# Designing a minibinder against a Kitasatospora DAK2 domain

The target was a DAK2 domain-containing protein from Kitasatospora, or possibly one domain of it. Its binding site was largely helical, with many hydrophobic side chains and a more polar stretch in and around a loop.

Target sequence: MDVDTPLAEAWVRALAAAVEKEHGRLTELDSAIGDGDHGSNLRRGLTAVLAVLDAPDAPVFPGPGALLTKTGTTLISKVGGASGPLYGKAFRAIGAAL

The starting binder, 86 residues in three helices: SSEEEEKEKLKKEIEELKEYIEKLIEKYKEEEKKNKGNKKVSKKLYFRKGFLILLLMVLEAIETIPEAQKKALEIIKKVLKDFENQ

Predicted structure:
């Protein structure tokens, strides 16, 4: 079964929902020494992704790869710092495996 | 039926992979403690842990969407395997 654009969008939305629900637990998993900030970074980045998808001028995606690429580049732009490129790399890897 | 067996196998595989990823996160968390004060190593461990945290949340997401779970799981396993080989 192929992944189409609506399914890829559903995955991204489900990911955002999971992070909203679990961001406190992610802080605990992440915490050792330092801030344990991956959960809050993901929450912030995925909130920005949803804003892109929900905007009146939201892009039209020709395929699921384009949607995942936009998700990754939005995470890079909006999370910033050390975490942004990391999350973008992850989405690129997922998209390449489609 | 064979379809029900495949669905149960898939559900078990997702649960096992989540547990495996959580163990890896704990491993990197412990390594982070041991390497306190080494900025290069600590930065590398931070990135690897963050990548695993994202994959864990992707697994949580696909559990809620039954369509194409087998394909999604195959993708995540490949991404994780490539990650571990770095």
């Amino acid at each position: 079964m192929d992944v189409d654009t609506p399914l890829a969008e559903a995955w991204v939305r489900a990911l955002a929902a999971a992070v909203e629900k679990e961001h406190g637990r992610l802080t605990e998993l992440d915490s050792a020494i330092g801030d344990g900030d991956h959960g809050s970074n993901l929450r912030r980045g995925l909130t920005a992704v949803l804003a892109v998808l929900d905007a009146p001028d939201a892009p039209v995606f020709p395929g699921p790869g384009a949607l995942l690429t936009k998700t990754g580049t939005t995470l890079i732009s909006k999370v910033g710092g050390a975490s942004g490129p990391l999350y973008g790399k992850a989405f690129r890897a997922i998209g390449a495996a489609l | 039926s064979s379809e029900e067996e495949e669905k149960e196998k898939l559900k078990k595989e997702i649960e096992e992979l989540k547990e495996y990823i959580e163990k890896l996160i704990e491993k990197y968390k412990e390594e982070e403690k041991k390497n306190k004060g080494n900025k290069k190593v600590s930065k590398k461990l931070y990135f690897r842990k963050g990548f695993l945290i994202l994959l864990l949340m992707v697994l949580e997401a696909i559990e809620t969407i039954p369509e194409a779970q087998k394909k999604a799981l195959e993708i995540i396993k490949k991404v994780l395997k490539d990650f571990e080989n770095q």

The binder's second helix made most of the contacts, with the first and third also reaching the target. All structures and binding effects described here came from computation, and none was measured in a laboratory. Each variant was built on the reference, meaning the best design up to that point, and its substitutions were carried forward only if it did better.

1. The prediction for K49H, L54F and V58I was unfavorable for binding. Binder Lys49 had formed a salt bridge with target Asp30, which His49 lost while shifting its hydrogen bond to the target's Leu29 backbone. Binder Phe54 traded target Leu15 for Leu42, and binder Ile58 stayed against target Leu15. The lost charge pair was a plausible cause, though it was not tested alone.

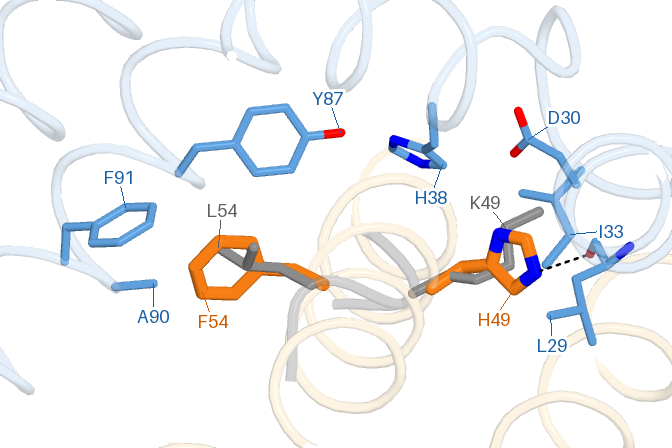
L54F and K49H near target Asp30, Tyr87 and Phe91, with old side chains in gray, new ones in orange and target residues in blue. Throughout, dashed lines are the polar contacts of just the one model drawn; the discussion ignores those that don't recur across predictions.

2. The Y46K, K49H and T64M variant was predicted to bind far worse, and it could not be placed reliably on the target. Binder Tyr46 had hydrogen-bonded to target Asp37 and Ser83, whereas binder Thr64 had only grazed target Ala14. Removing both the tyrosine and the Lys49 salt bridge may have cost the binder its hold on the polar stretch.

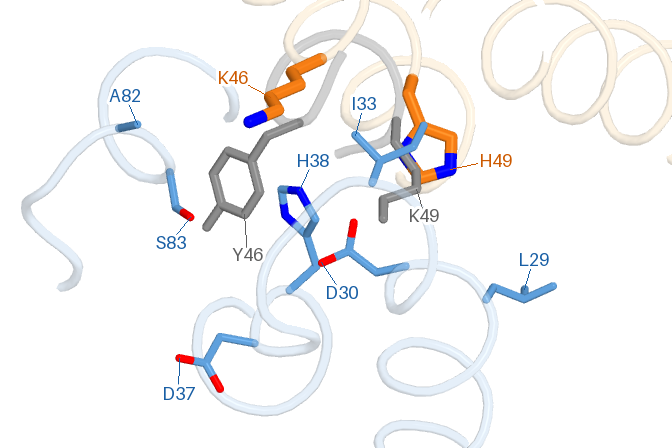
Y46K and K49H with target Asp30, Asp37, His38 and Ser83.

3. The predicted effect of E26R and Y46F was much weaker binding. Binder Arg26 gained packing against target Leu29. Binder Phe46 still lay against target His38 but, lacking tyrosine's hydroxyl, made no hydrogen bonds to target Asp37 or Ser83. This suggested that a ring alone was not enough here, although the arginine could have shared the blame.

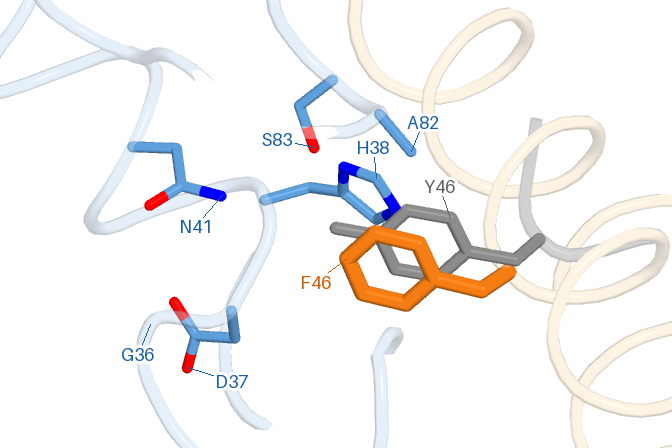
Y46F with target Asp37, His38 and Ser83.

4. Following V58L and A61Y, the binder was expected to hold the target much less tightly. In the reference, binder Val58 had touched target Leu15, and binder Ala61 had sat against target Ala14 and Leu15. A tyrosine may have been too large for the alanine's space, but the variant gave no dependable bound structure to check this against.

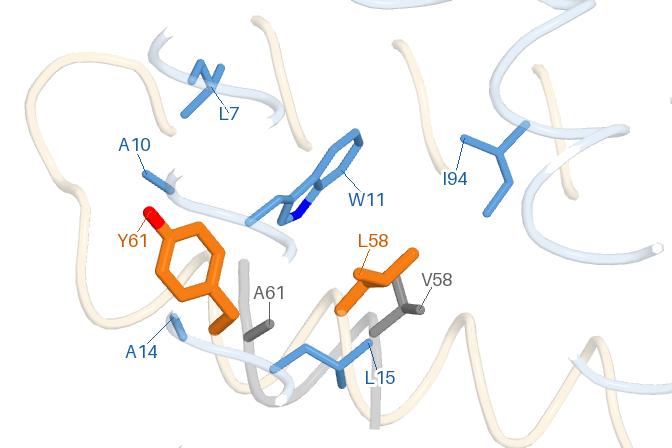
A61Y and V58L with target Trp11, Ala14 and Leu15.

5. Predicted binding under I25V and K49L was impaired. The binder's shorter Val25 hardly reached target Leu29. Binder Leu49 touched target Asp30, Ile33 and His38, but could supply neither the salt bridge nor the hydrogen bond of the lysine. Hydrophobic contact seemed a poor replacement for a positive charge beside an aspartate.

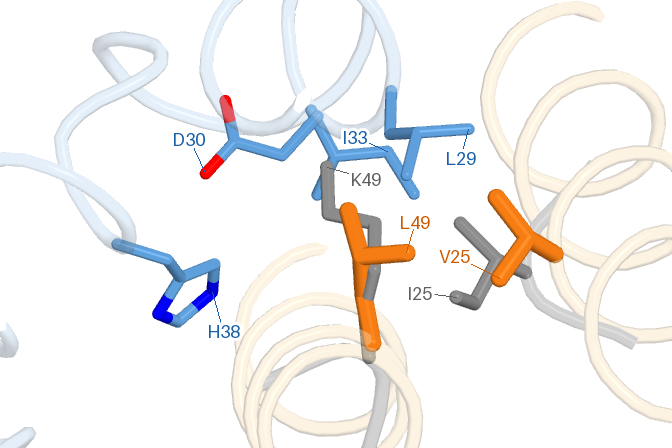
K49L and I25V with target Leu29, Asp30, Ile33 and His38.

6. Within the binder, I25E, K29Y and L56M sharply decreased computed affinity and left the binding mode uncertain. Binder Ile25 had rested on target Leu29, binder Lys29 had hydrogen-bonded to the target backbone at Glu28 and Ser31, and binder Leu56 had been peripheral. Placing a charge against a leucine may have hurt, as may the bulky new tyrosine.

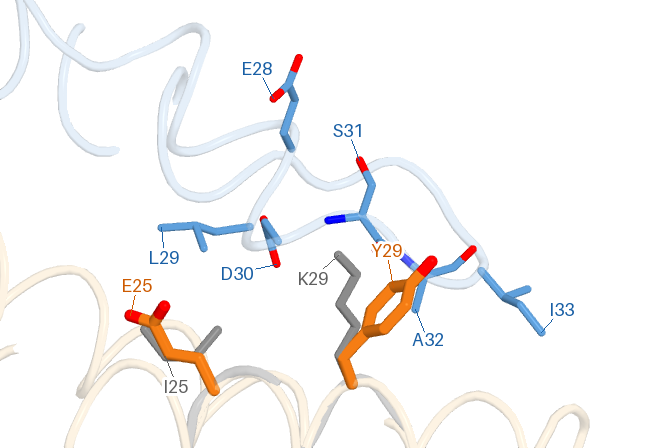
K29Y and I25E, with the variant laid onto the earlier design's pose, near target Glu28, Leu29 and Ser31.

7. The computed effect of E22D and I53P on binding was highly unfavorable, and no trustworthy complex emerged. Binder Ile53 had packed against target Leu26, Asp30 and His38. Proline lacks the backbone NH that a helix uses for hydrogen bonding, so it may have distorted the main binding helix. Shortening binder Glu22 could also have strained its salt bridge with target Arg25.

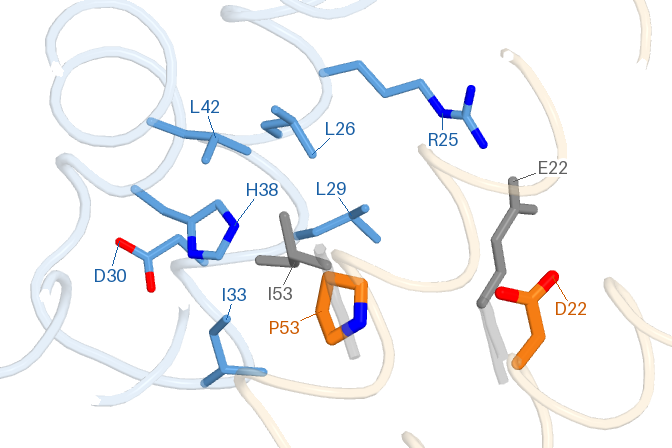
I53P and E22D with target Arg25, Leu26, Asp30 and His38.

8. The M57L, A72M and V79I variant was predicted to bind about as well as the reference. Binder Leu57 kept target Ala18, Val19 and Leu26 while exchanging Glu22 for Leu42. Binder Met72 still met target Trp11, and binder Ile79 held target Ile94 but not Ala93. These hydrophobic surfaces apparently accepted the swaps without rewarding them.

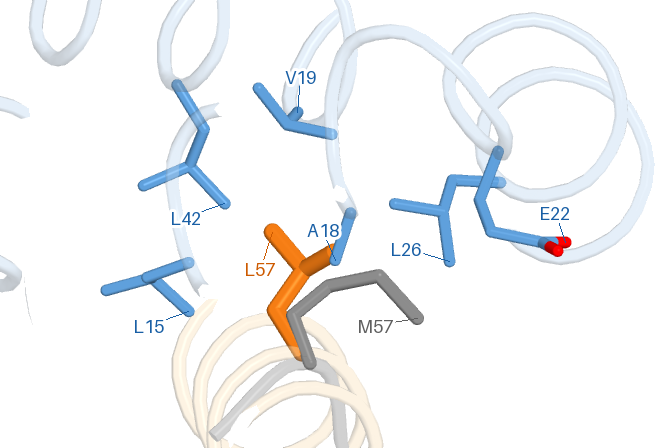
M57L with target Ala18, Val19, Leu26 and Leu42.

9. E22P and V79Q were predicted to give weaker binding. Binder Pro22 lost the salt bridge to target Arg25 and put a poor helix former in the first helix. Binder Gln79 only brushed target Ala93, where valine had packed against both Ala93 and Ile94. Either loss could have explained the decline.

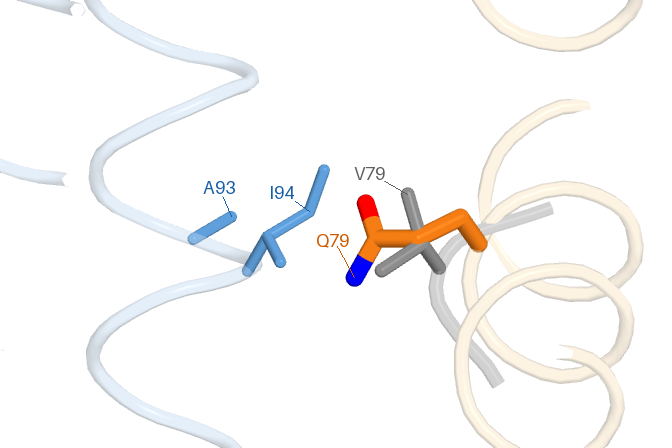
V79Q with target Ala93 and Ile94.

10. Following E26K, V58M and I76V, the binder was predicted to bind more tightly, and this variant became the reference. Binder Val58 had reached only target Leu15, whereas Met58 also touched target Trp11, Phe91 and Ile94 and made a backbone hydrogen bond to Trp11. Binder Val76 and Ile62 joined it on that tryptophan, and binder Lys26 settled against target Leu29. The long, flexible methionine probably helped fill a hydrophobic hollow, but the three substitutions shared the credit.

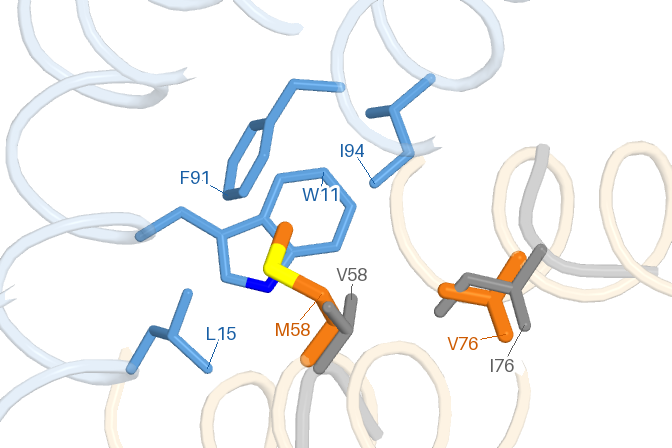
V58M and I76V with target Trp11, Leu15, Phe91 and Ile94.

11. Modelled binding under Y46N, A68M and V79L was roughly preserved. Binder Asn46 gave up the hydrogen bonds to target Asp37 and Ser83 but made a new one to His38. Binder Met68 spread over target Val3, Leu7 and Trp11, while binder Leu79 kept target Ile94. The replacement hydrogen bond, the added packing or both may have offset the missing ring.

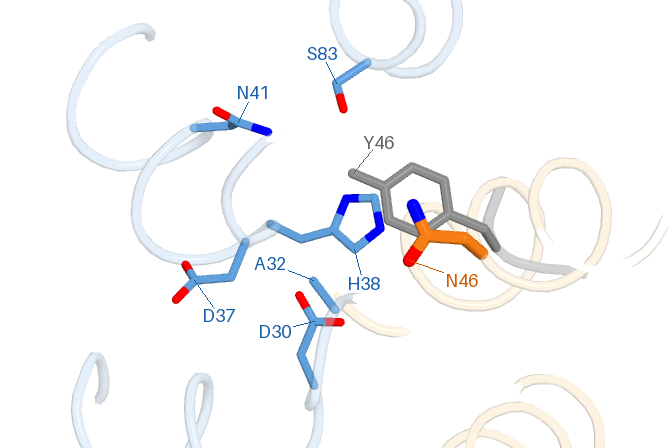
Y46N with target Asp37, His38 and Ser83.

12. The I25L and M57T substitutions greatly decreased the binder's predicted affinity. Binder Leu25 still met target Leu29. Binder Met57, however, had spanned target Ala18, Val19, Glu22 and Leu26, and the threonine reached only Leu15 and Val19. Binder Leu54 also lost target Leu15 and Ala90. A short, polar side chain probably underfilled a space where leucine had been tolerated.

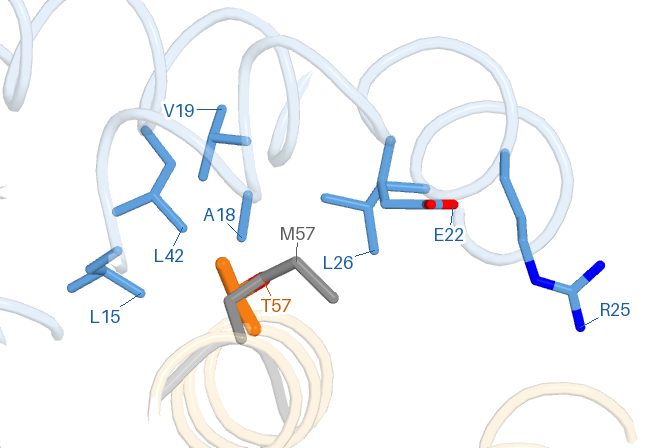
M57T with target Leu15, Ala18, Val19, Glu22 and Leu26.

13. The prediction for Y46W and A72L was favorable for binding, and both were carried into a new reference. Binder Trp46 lost tyrosine's bonds to target Asp37 and Ser83, but hydrogen-bonded to target His38 and the Ile33 backbone while packing against Asp35, His38, Ala82 and Ser83. Binder Leu72 added target Leu7 to its Trp11 contact, and binder Lys71 reached target Met1 and Val3. A broader ring that could still donate a hydrogen bond likely helped, as may the leucine.

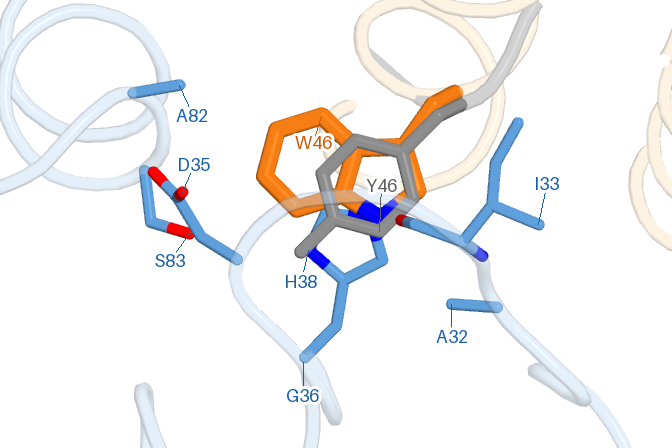
Y46W with target Ile33, Asp35, His38, Ala82 and Ser83.

14. The K29E, A61P and E67R variant bound about as well as the reference in the predictions. Binder Glu29 drew back from target Ser31, while binder Arg67 gained a salt bridge to target Asp4. Binder Pro61 sat on target Ala14 and Ala18, perhaps tolerated because it was compact and near the end of its helix. Binder Ile62 lost target Trp11, and overall the gains and losses appeared to cancel.

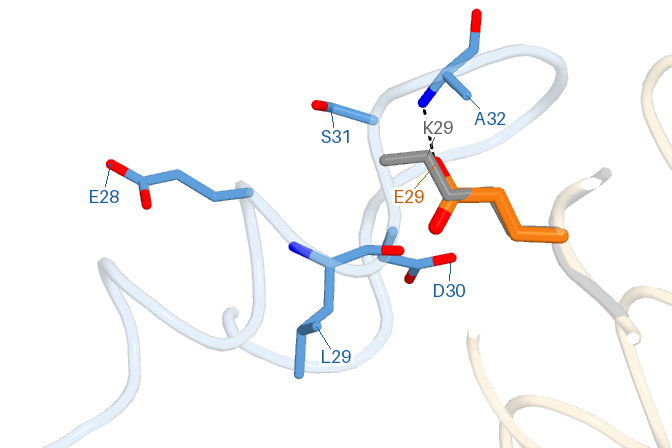
K29E with target Leu29, Asp30 and Ser31.

15. With K71R and I75V, predicted binding became neither stronger nor weaker. Binder Arg71 kept target Met1 but lost Val3, and binder Val75 touched target Trp11, Ala97 and Leu98 just as isoleucine had. Both substitutions conserved the chemistry of the old side chain, which probably explained why so little changed.

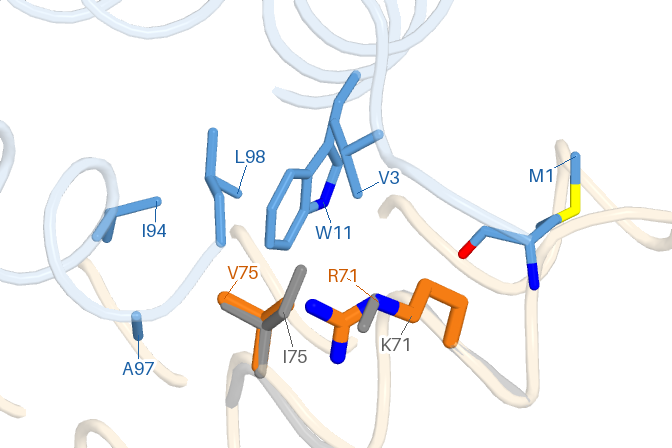
I75V and K71R with target Met1, Val3, Trp11, Ala97 and Leu98.

16. Following W46F, I65E and L72R, the binder was expected to bind far less tightly. Binder Phe46 made no side-chain hydrogen bonds and lost target Asp35, Ala82 and Ser83. Binder Glu65 came away from target Ala10 and Trp11, while binder Arg72 brought a charge beside that tryptophan, though it did bond to the target's Leu7 backbone. Any of the three could have contributed.

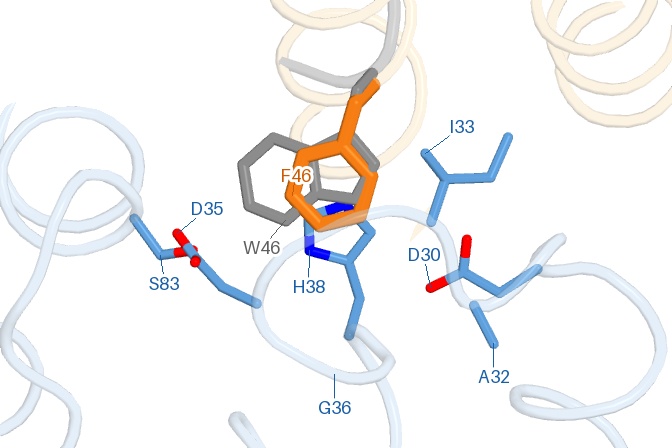
W46F with target Ile33, Asp35, His38 and Ser83.

17. Computed binding under F47Q, Q69N and L80M was essentially preserved. Binder Gln47 only skimmed target Ala82, where phenylalanine had packed. Binder Asn69 picked up target Met1 and a hydrogen bond to the Asp2 backbone, and binder Met80 made no lasting contact. Either the ring had contributed little or the new contacts made up for it.

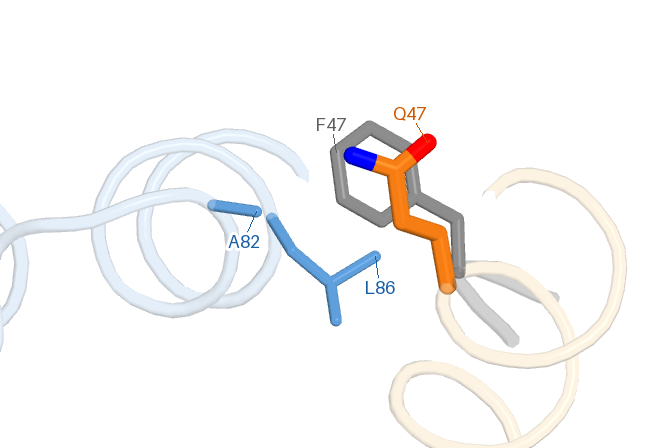
F47Q with target Ala82 and Leu86.

18. Within the binder, I65T and A68F greatly decreased predicted affinity. Binder Thr65 lost target Ala10 and Trp11, while binder Phe68 lay against target Val3, Leu7, Trp11 and Leu98. Farther along the interface, binder Trp46 lost target Ala82 and Ser83. The missing isoleucine may have been costly, or the large ring may have shifted the whole binder despite its own new contacts.

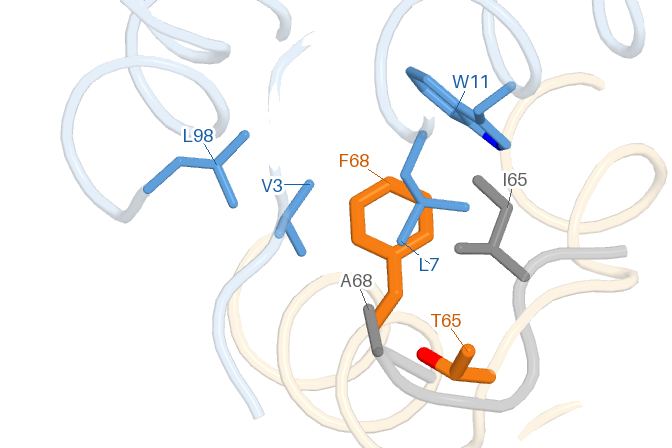
A68F and I65T, with the old binder laid onto the new pose, near target Val3, Leu7, Trp11 and Leu98.

The best design overall was variant 13, which carried E26K, V58M and I76V together with Y46W and A72L. It was predicted to bind far better than the starting design, and its interface was modelled with confidence.

Final sequence: SSEEEEKEKLKKEIEELKEYIEKLIKKYKEEEKKNKGNKKVSKKLWFRKGFLILLLMMLEAIETIPEAQKKLLEIVKKVLKDFENQ

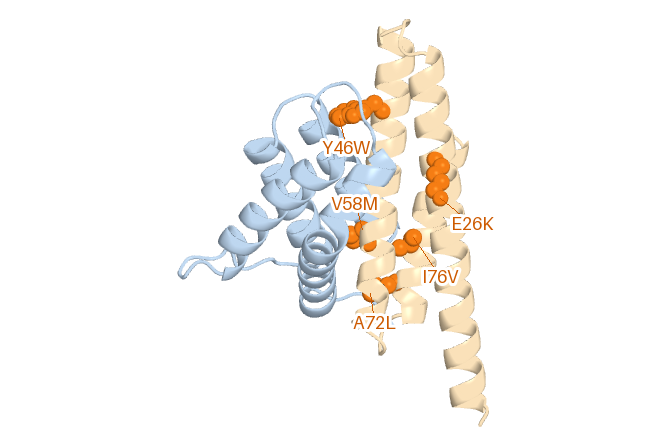
The final complex, with the target in pale blue, the binder in pale orange and the side chains that differ from the start as orange spheres.

The predictions favored a hydrophobic face on the binder's second helix, with Ile53, Leu54, Met57 and Met58 covering the target around Leu15, Val19, Leu26 and Phe91. Methionine or leucine suited binder position 57, and a compact residue suited 61. They also favored surrounding target Trp11 with the binder's Met58, Ile62, Ile65, Leu72, Ile75 and Val76, and keeping an aliphatic side chain at binder position 79 against target Ile94.

On the polar side, the predictions favored a side chain at binder position 46 that hydrogen-bonded to the target, with tryptophan adding broad packing in the best design. They also favored keeping the salt bridges from binder Lys49 to target Asp30 and from binder Glu22 to target Arg25.

Because substitutions always came in groups, these preferences were inferences. With that caution, the predictions argued against binders with phenylalanine or lysine at 46, no lysine at 49, polar residues at 57, 65, 72 or 79, large rings at 61 or 68, or proline at 22 or 53.